Side-chain preferences of a minibinder against a phage head-tail adaptor

A leucine on a β-strand, followed by a glycine, an alanine and another glycine, marks the site studied here: a greasy side chain beside a stretch of easily reached backbone. The target was an SPP1 family predicted phage head-tail adaptor from Pseudoroseicyclus aestuarii, and the binder was a three-helix protein of 67 residues. Every structure was predicted, and every statement about binding was inferred from those models, with nothing measured.

Target sequence: MAGGRMADRVRFQRQRVITDDYGNARGEWEALAHAWADIRETPGREAVLAGRVSSPRTATIRVRSTATMRAVTPADRLTARGRTWNILGAGQAPGNGDLIEFLCEEVTG

Starting binder: EEELSEEEEERLFRRAKSFYRRRYGLSEAEARRVVRRLLRLFRSMGFSEREAFLLVAELVREFEENQ

Computed backbone of the complex, before any changes:
């Protein structure tokens, strides 16, 4: 916490589900918000699994807890450091009610 | 013991879906997509389907305990 800096720009996207005239659903990613963030790329959740195989890139991303950031969910995604990241979970950062922590994994493929 | 019944897999899937719906206010479709994405993540790491379901359940449990 004390060593973290909000030095990275993150841009959140929300998928808008559009139903056409034929009833077919499709998704388009639209800009939602952006924020300065403390990004720490880690093997986090993977390490709990005892490293059985190599894993995709993961990160813990912390932002200030604004009303806009509190509305971000795991249905959203973000871009940062030239990568696109899925959000696995979001919650209050440990020991700091002023921050939201997102657990993220890089979109590959 | 490395196998789950289809019924148990369905139960674990529904429980994970319910968590995301409850915790984040997601629609049924959104929650289903998130849980499927998690399963694909674990499968891409080399885990079996059974292991992927169990790992999703453990991840959800961890999120619940950290709230």
């Amino acid at each position: 916490m004390a060593g973290g800096r909000m030095a990275d720009r993150v841009r959140f996207q929300r998928q808008r589900v559009i139903t056409d005239d034929y009833g077919n659903a499709r998704g388009e990613w639209e800009a939602l918000a952006h924020a300065w963030a403390d990004i720490r790329e880690t093997p986090g959740r993977e390490a709990v699994l005892a490293g059985r195989v190599s894993s995709p890139r993961t990160a813990t991303i912390r932002v200030r807890s604004t009303a806009t950031m509190r509305a971000v969910t795991p249905a959203d995604r973000l871009t940062a450091r030239g990568r696109t990241w899925n959000i696995l979970g979001a919650g209050q950062a440990p020991g700091n009610g002023d921050l939201i922590e997102f657990l993220c994994e890089e979109v590959t493929g | 013991e490395e196998e789950l019944s289809e019924e148990e897999e369905e139960r674990l899937f529904r429980r994970a879906k319910s968590f995301y719906r409850r915790r984040y206010g997601l629609s049924e479709a959104e929650a289903r997509r998130v849980v499927r994405r998690l399963l694909r993540l674990f499968r891409s790491m080399g885990f079996s389907e059974r292991e992927a379901f169990l790992l999703v359940a453990e991840l959800v449990r961890e999120f619940e305990e950290n709230q």

In the starting model, binder residues L38, L41 and F63 gathered around that leucine, target L88, while binder Y20 and Y24 hydrogen-bonded to the backbone of target L88 and A90, respectively. Each variant carried one binder mutation and was compared with the current lead, initially this design.

1. E9M left computed binding essentially unchanged. Neither glutamate nor methionine at this helix 1 position kept in touch with the target, so the added hydrophobicity had no apparent partner.

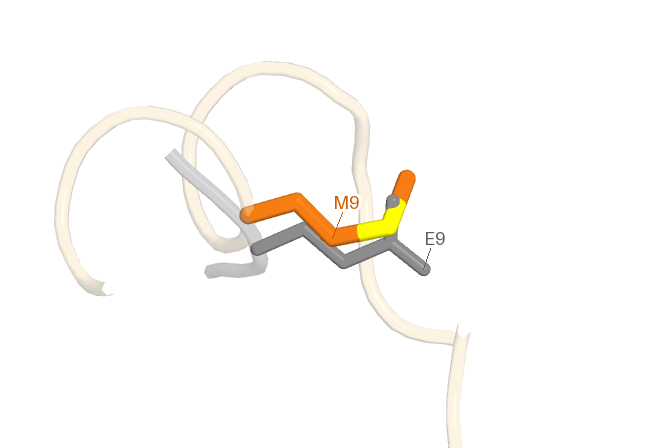
Binder mutation E9M, with no target residue near enough to draw; close-ups show the old side chain in gray, the new in orange and target residues in blue. Dashes in these pictures mark polar contacts in a single prediction; a bond that most other predictions lack is treated as absent in the text.

2. V34T was predicted to stabilize the complex and became the current lead. In helix 2, valine had rested on target P74, whereas the similarly sized, more polar threonine only grazed P74, I87 and L88. The binder repositioned, bringing its R37, L41 and L59 against target L88, T58 and L103, respectively, while losing some contacts, including Y24's packing against target A90. The gain may have come from this reseating.

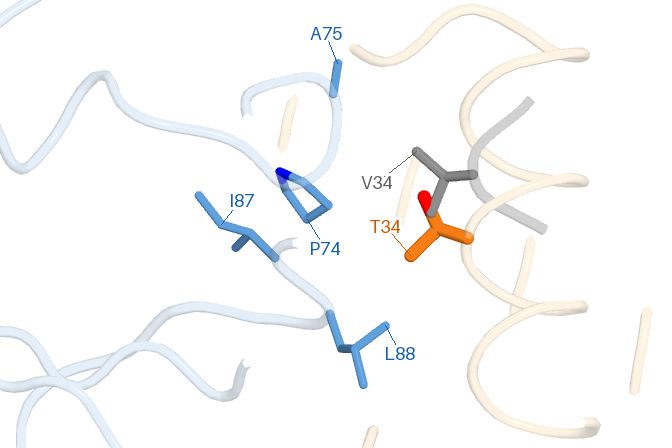
V34T beside target P74, A75, I87 and L88.

3. With L12Y, computed binding stayed about level. Leucine and the larger tyrosine both lacked a lasting target contact from this part of helix 1.

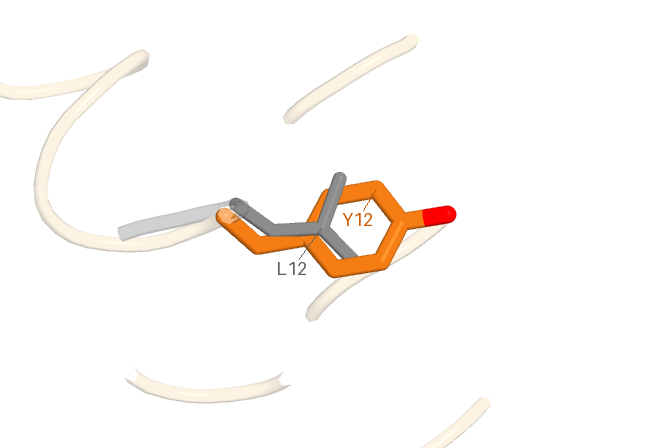
L12Y, with no target residue within drawing range.

4. R37Q was predicted to destabilize the complex severely. Glutamine kept this helix 2 arginine's contacts with target N86 and L88, although binder L41 left target P56 and binder N66 lost its backbone hydrogen bond to target Q92. Arginine's length, or its charge near target E105, may have mattered.

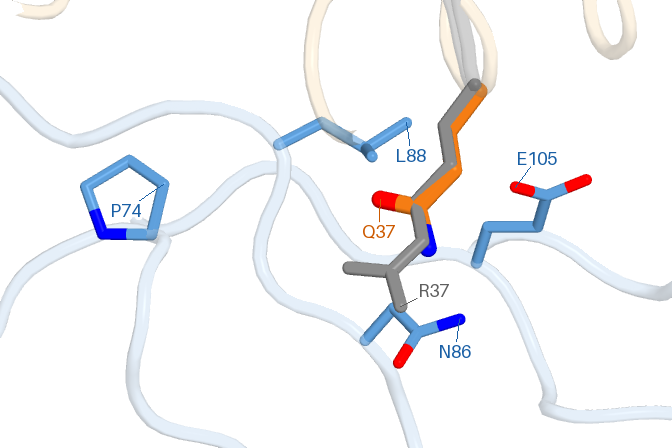
R37Q among target P74, N86, L88 and E105.

5. Computed binding went down with T34Q. Glutamine reached target P74 and hydrogen-bonded to its backbone, and binder R37 gained a salt bridge to target E105, but binder E30 and L41 lost target A75 and P56. The longer side chain perhaps disturbed the seating of helix 2, so T34 was retained.

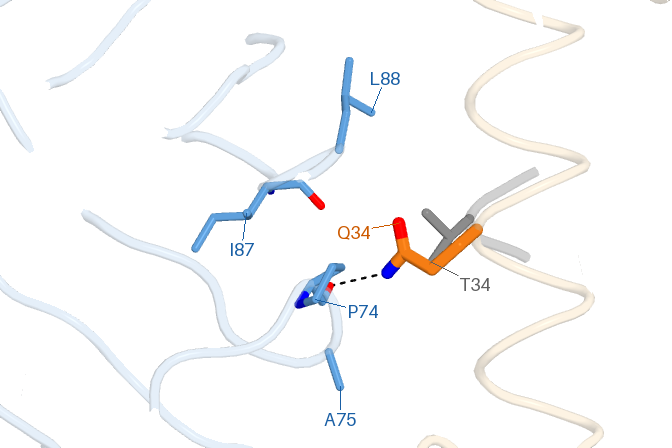
T34Q with target P74, A75, I87 and L88.

6. F63L sent computed binding sharply up and joined V34T in the current lead. The helix 3 phenylalanine had lain against target G89, A90 and L103; leucine merely brushed G89, A90 and G91, while binder Y24 again nestled against A90. The ring had probably been too bulky for this flat stretch of strand.

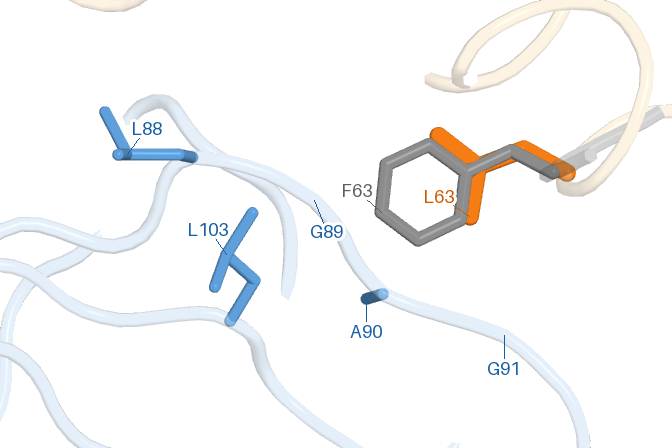
F63L facing target L88, G89, A90, G91 and L103.

7. A large drop in computed binding followed L26F. Leucine, in the loop between helices 1 and 2, had touched target A75, but the variant could not be placed reliably on the target. Crowding by the rigid ring was a possible, unconfirmed cause.

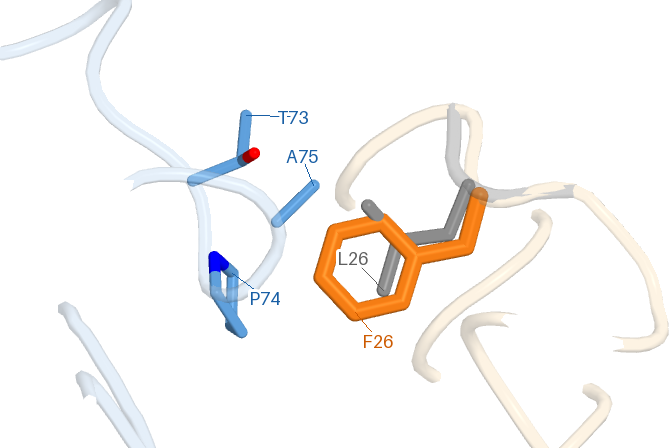
L26F overlaid on the earlier design's pose, near target T73, P74 and A75.

8. L38H was predicted to destabilize the complex greatly. Histidine still met target L88 from helix 2, but the binder moved, and despite new contacts elsewhere, its E30, R37 and L41 lost target A75, L88 and P56, respectively. A polar ring was presumably a poor substitute in a leucine-to-leucine contact.

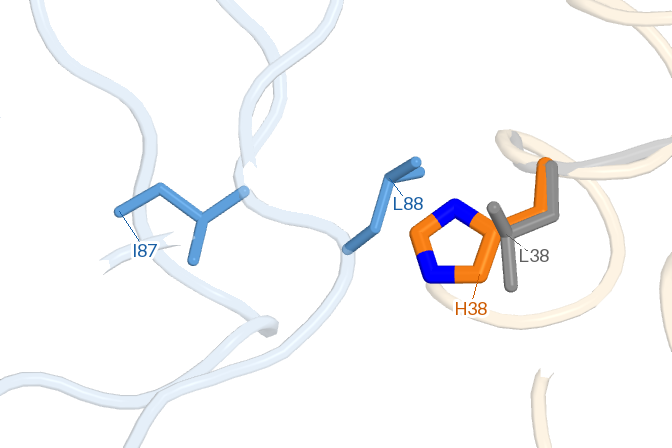
L38H by target I87 and L88, with the old binder superposed on the new pose.

9. E30G lowered computed binding. Glutamate in helix 2 had leaned on target A75, and glycine offered no replacement. Glycine's flexibility may also have loosened the helix.

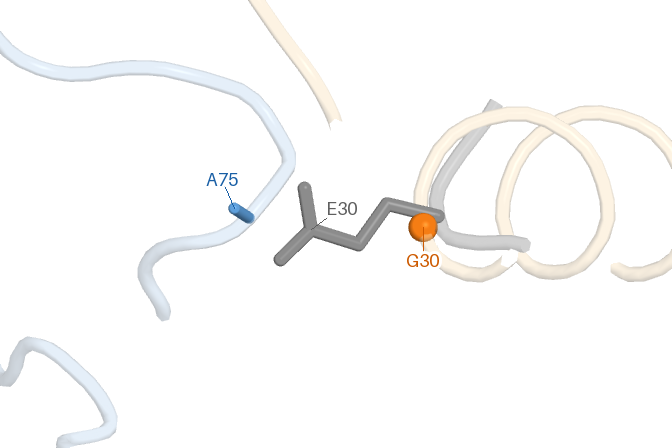
E30G opposite target A75.

10. For L38E, computed binding fell steeply. Leucine had covered target L88, whereas with glutamate no dependable binding arrangement emerged. Together with the histidine variant, this suggested that the position needed a nonpolar side chain.

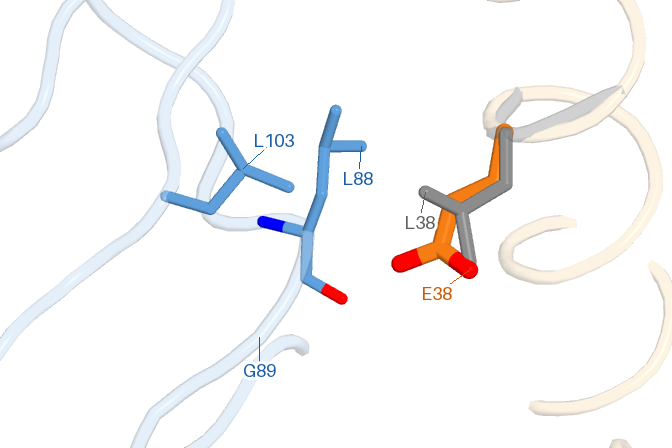
L38E placed on the earlier design's pose, with target L88, G89 and L103.

11. L63P was predicted to be strongly destabilizing. Leucine's light touch on target G89 to G91 disappeared, as did binder Y24's packing against target A90 and binder N66's backbone hydrogen bond to target Q92. Proline lacks the amide hydrogen a helix needs and likely distorted the end of helix 3.

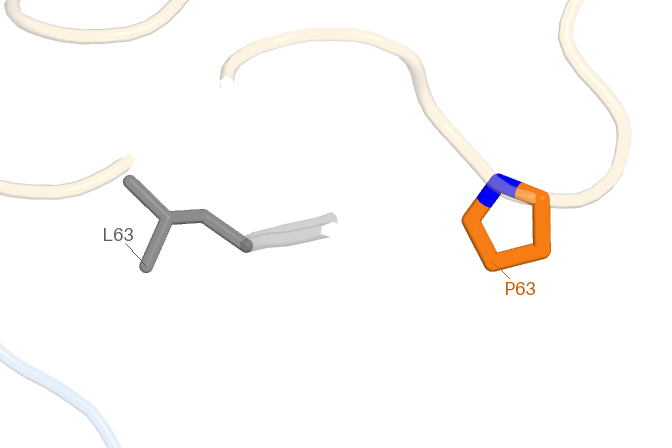
L63P, with the old binder superposed on the new pose and no target residue close enough to show.

12. Y24H brought computed binding far down. From helix 1, tyrosine had spanned target T73, P74 and A90 and hydrogen-bonded to the A90 backbone. Histidine kept only T73 and P74, evidently too short to bridge loop and strand, and binder N66's hydrogen bond to target Q92 was also lost.

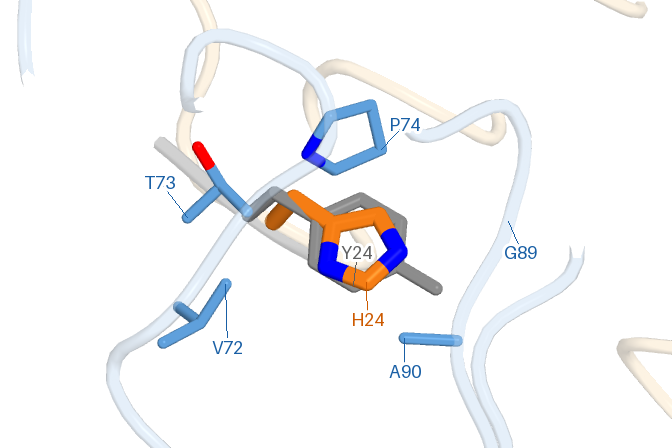
Y24H amid target V72, T73, P74, G89 and A90.

13. Computed binding went up with N66R, which was carried forward alongside V34T and F63L. In the binder's C-terminal tail, asparagine had engaged only target Q92, partly through a backbone hydrogen bond. Arginine gave up that bond but stretched along target G91, Q92 and P94 and formed a salt bridge with E101, so both its length and its charge appeared useful.

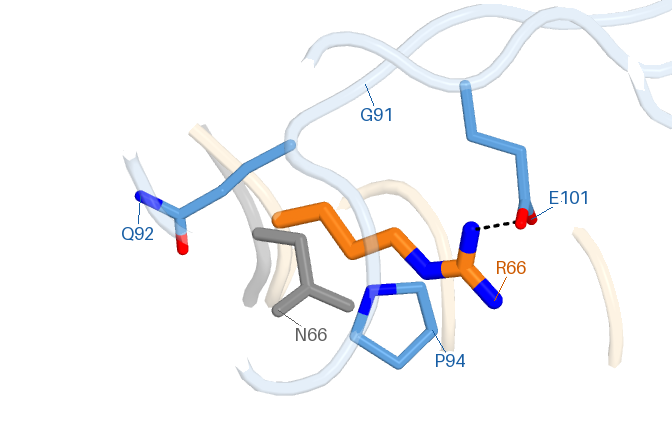
N66R alongside target G91, Q92, P94 and E101.

14. L41H was predicted to destabilize the complex substantially. The helix 2 leucine had sat against target P56 and T58; histidine kept P56 but traded T58 for a hydrogen bond to E105. The binder shifted, its E30 leaving target A75 and its R66 leaving target P94. The new polar bond apparently did not make up for leucine's fit.

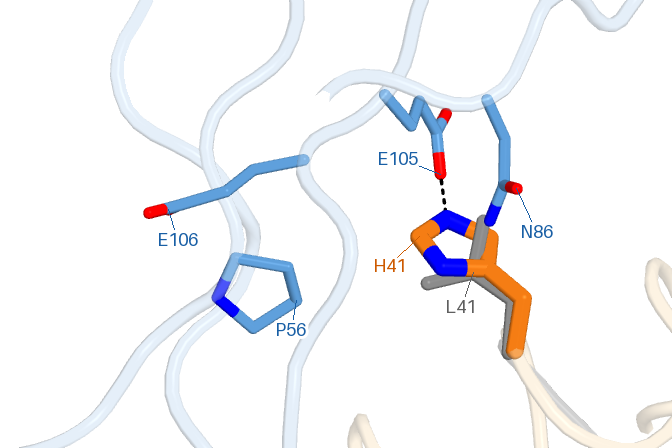
L41H near target P56, N86, E105 and E106, with the old binder superposed on the new pose.

15. With R37H, computed binding dropped a long way. Arginine had lain across target N86 and L88, while the shorter, mostly neutral histidine only skimmed those residues and E105.

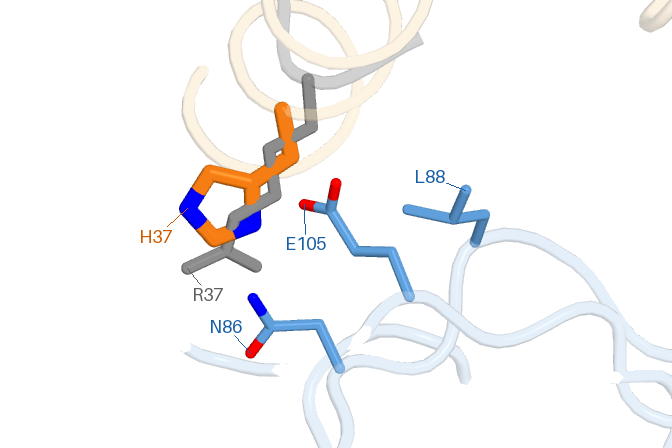
R37H next to target N86, L88 and E105.

16. R37N likewise drove computed binding far down. Asparagine retained just a faint contact with target N86 and none with L88, consistent with insufficient reach.

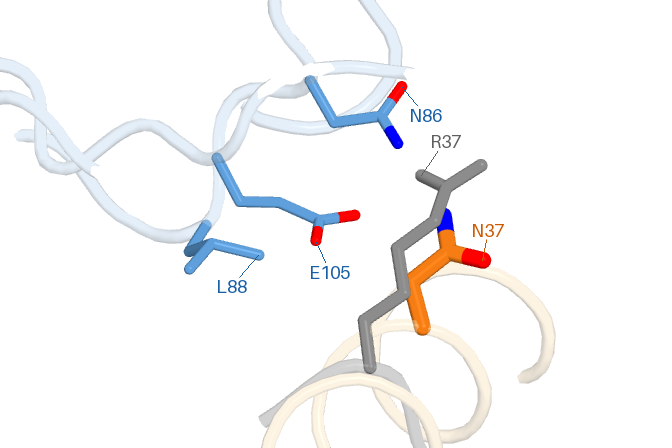
R37N shown with target N86, L88 and E105.

17. A large predicted destabilization accompanied R37M. Methionine resembles the nonpolar stem that arginine had laid over target N86 and L88, yet the variant had no trustworthy placement. Every replacement tried here removed the full positive charge, which may therefore have mattered, although the current lead showed no salt bridge at this position.

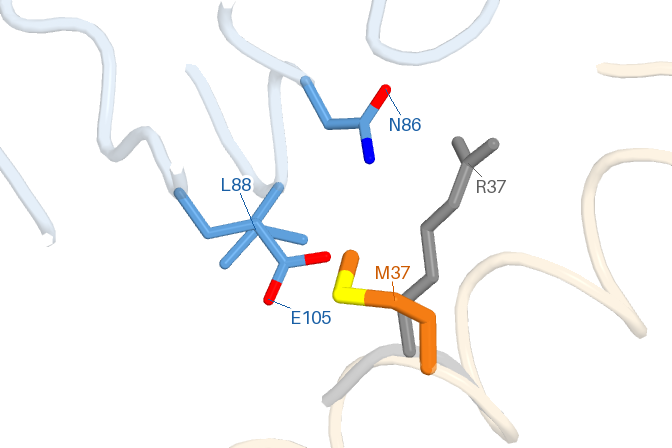
R37M set onto the earlier design's pose, beside target N86, L88 and E105.

18. S44G made little difference to computed binding and was not adopted. Serine in helix 2 had touched target S55, and glycine lay loosely by V53, S54 and S55, suggesting that this peripheral contact contributed little.

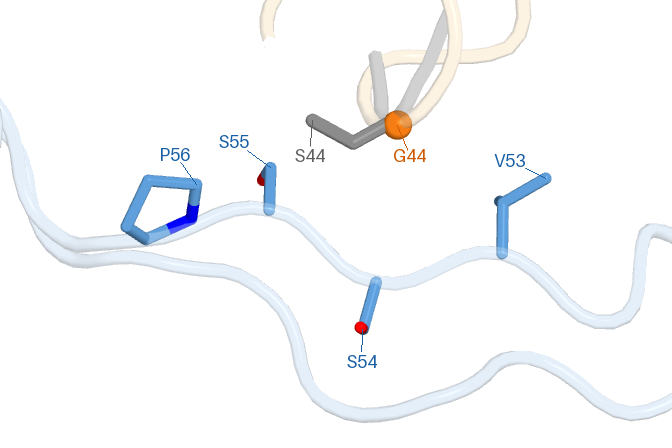
S44G along target V53, S54, S55 and P56.

19. R66M caused a steep fall in computed binding. Methionine touched target G91 and E101 but lost arginine's contacts with Q92 and P94 and could not form the salt bridge. A long side chain without the charge seemed inadequate here.

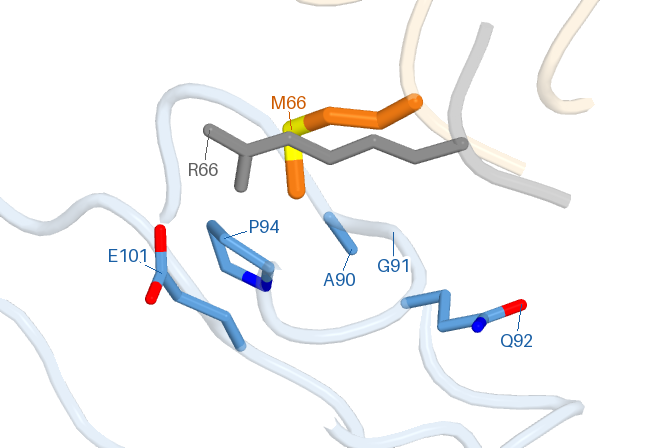
R66M with target A90, G91, Q92, P94 and E101.

The best design overall was V34T+F63L+N66R, whose computed binding was far above that of the start and whose interface was predicted with confidence.

Final binder: EEELSEEEEERLFRRAKSFYRRRYGLSEAEARRTVRRLLRLFRSMGFSEREAFLLVAELVRELEERQ

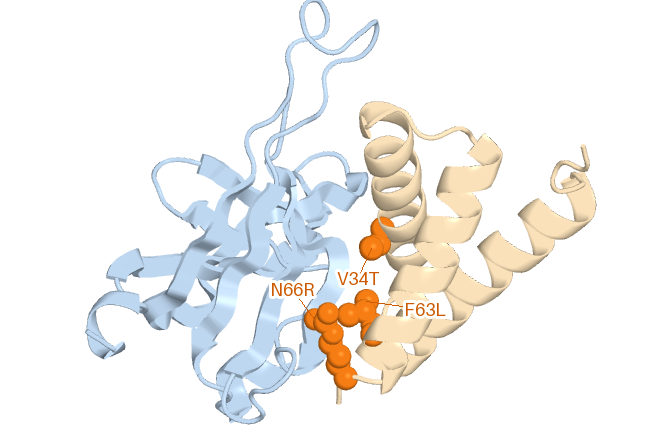
The final complex, with the target in pale blue, the binder in pale orange and the side chains changed from the start as orange spheres.

The predictions favored a binder with a nonpolar centre: leucine at position 38 against target L88, and leucine at 41 against target P56 and T58. Tyrosine at binder 24 linked the target's T73 and P74 loop to the A90 backbone, and L26 and E30 covered target A75. Binder Y20 and L59 also contacted the target but were never varied. Arginine was preferred at binder 37, across target N86 and L88, and at 66, where it paired with target E101. Modest side chains suited two other binder positions, threonine at 34 and leucine at 63, while the substitutions at 9, 12 and 44 mattered little.

The models disfavored polar or charged replacements for the central leucines, histidine at 24, phenylalanine at 26 or 63, glutamine at 34, glycine at 30, proline at 63 and the loss of either interface arginine. On this target, they generally rewarded side chains that fitted the existing surface over those that added bulk or a new hydrogen bond.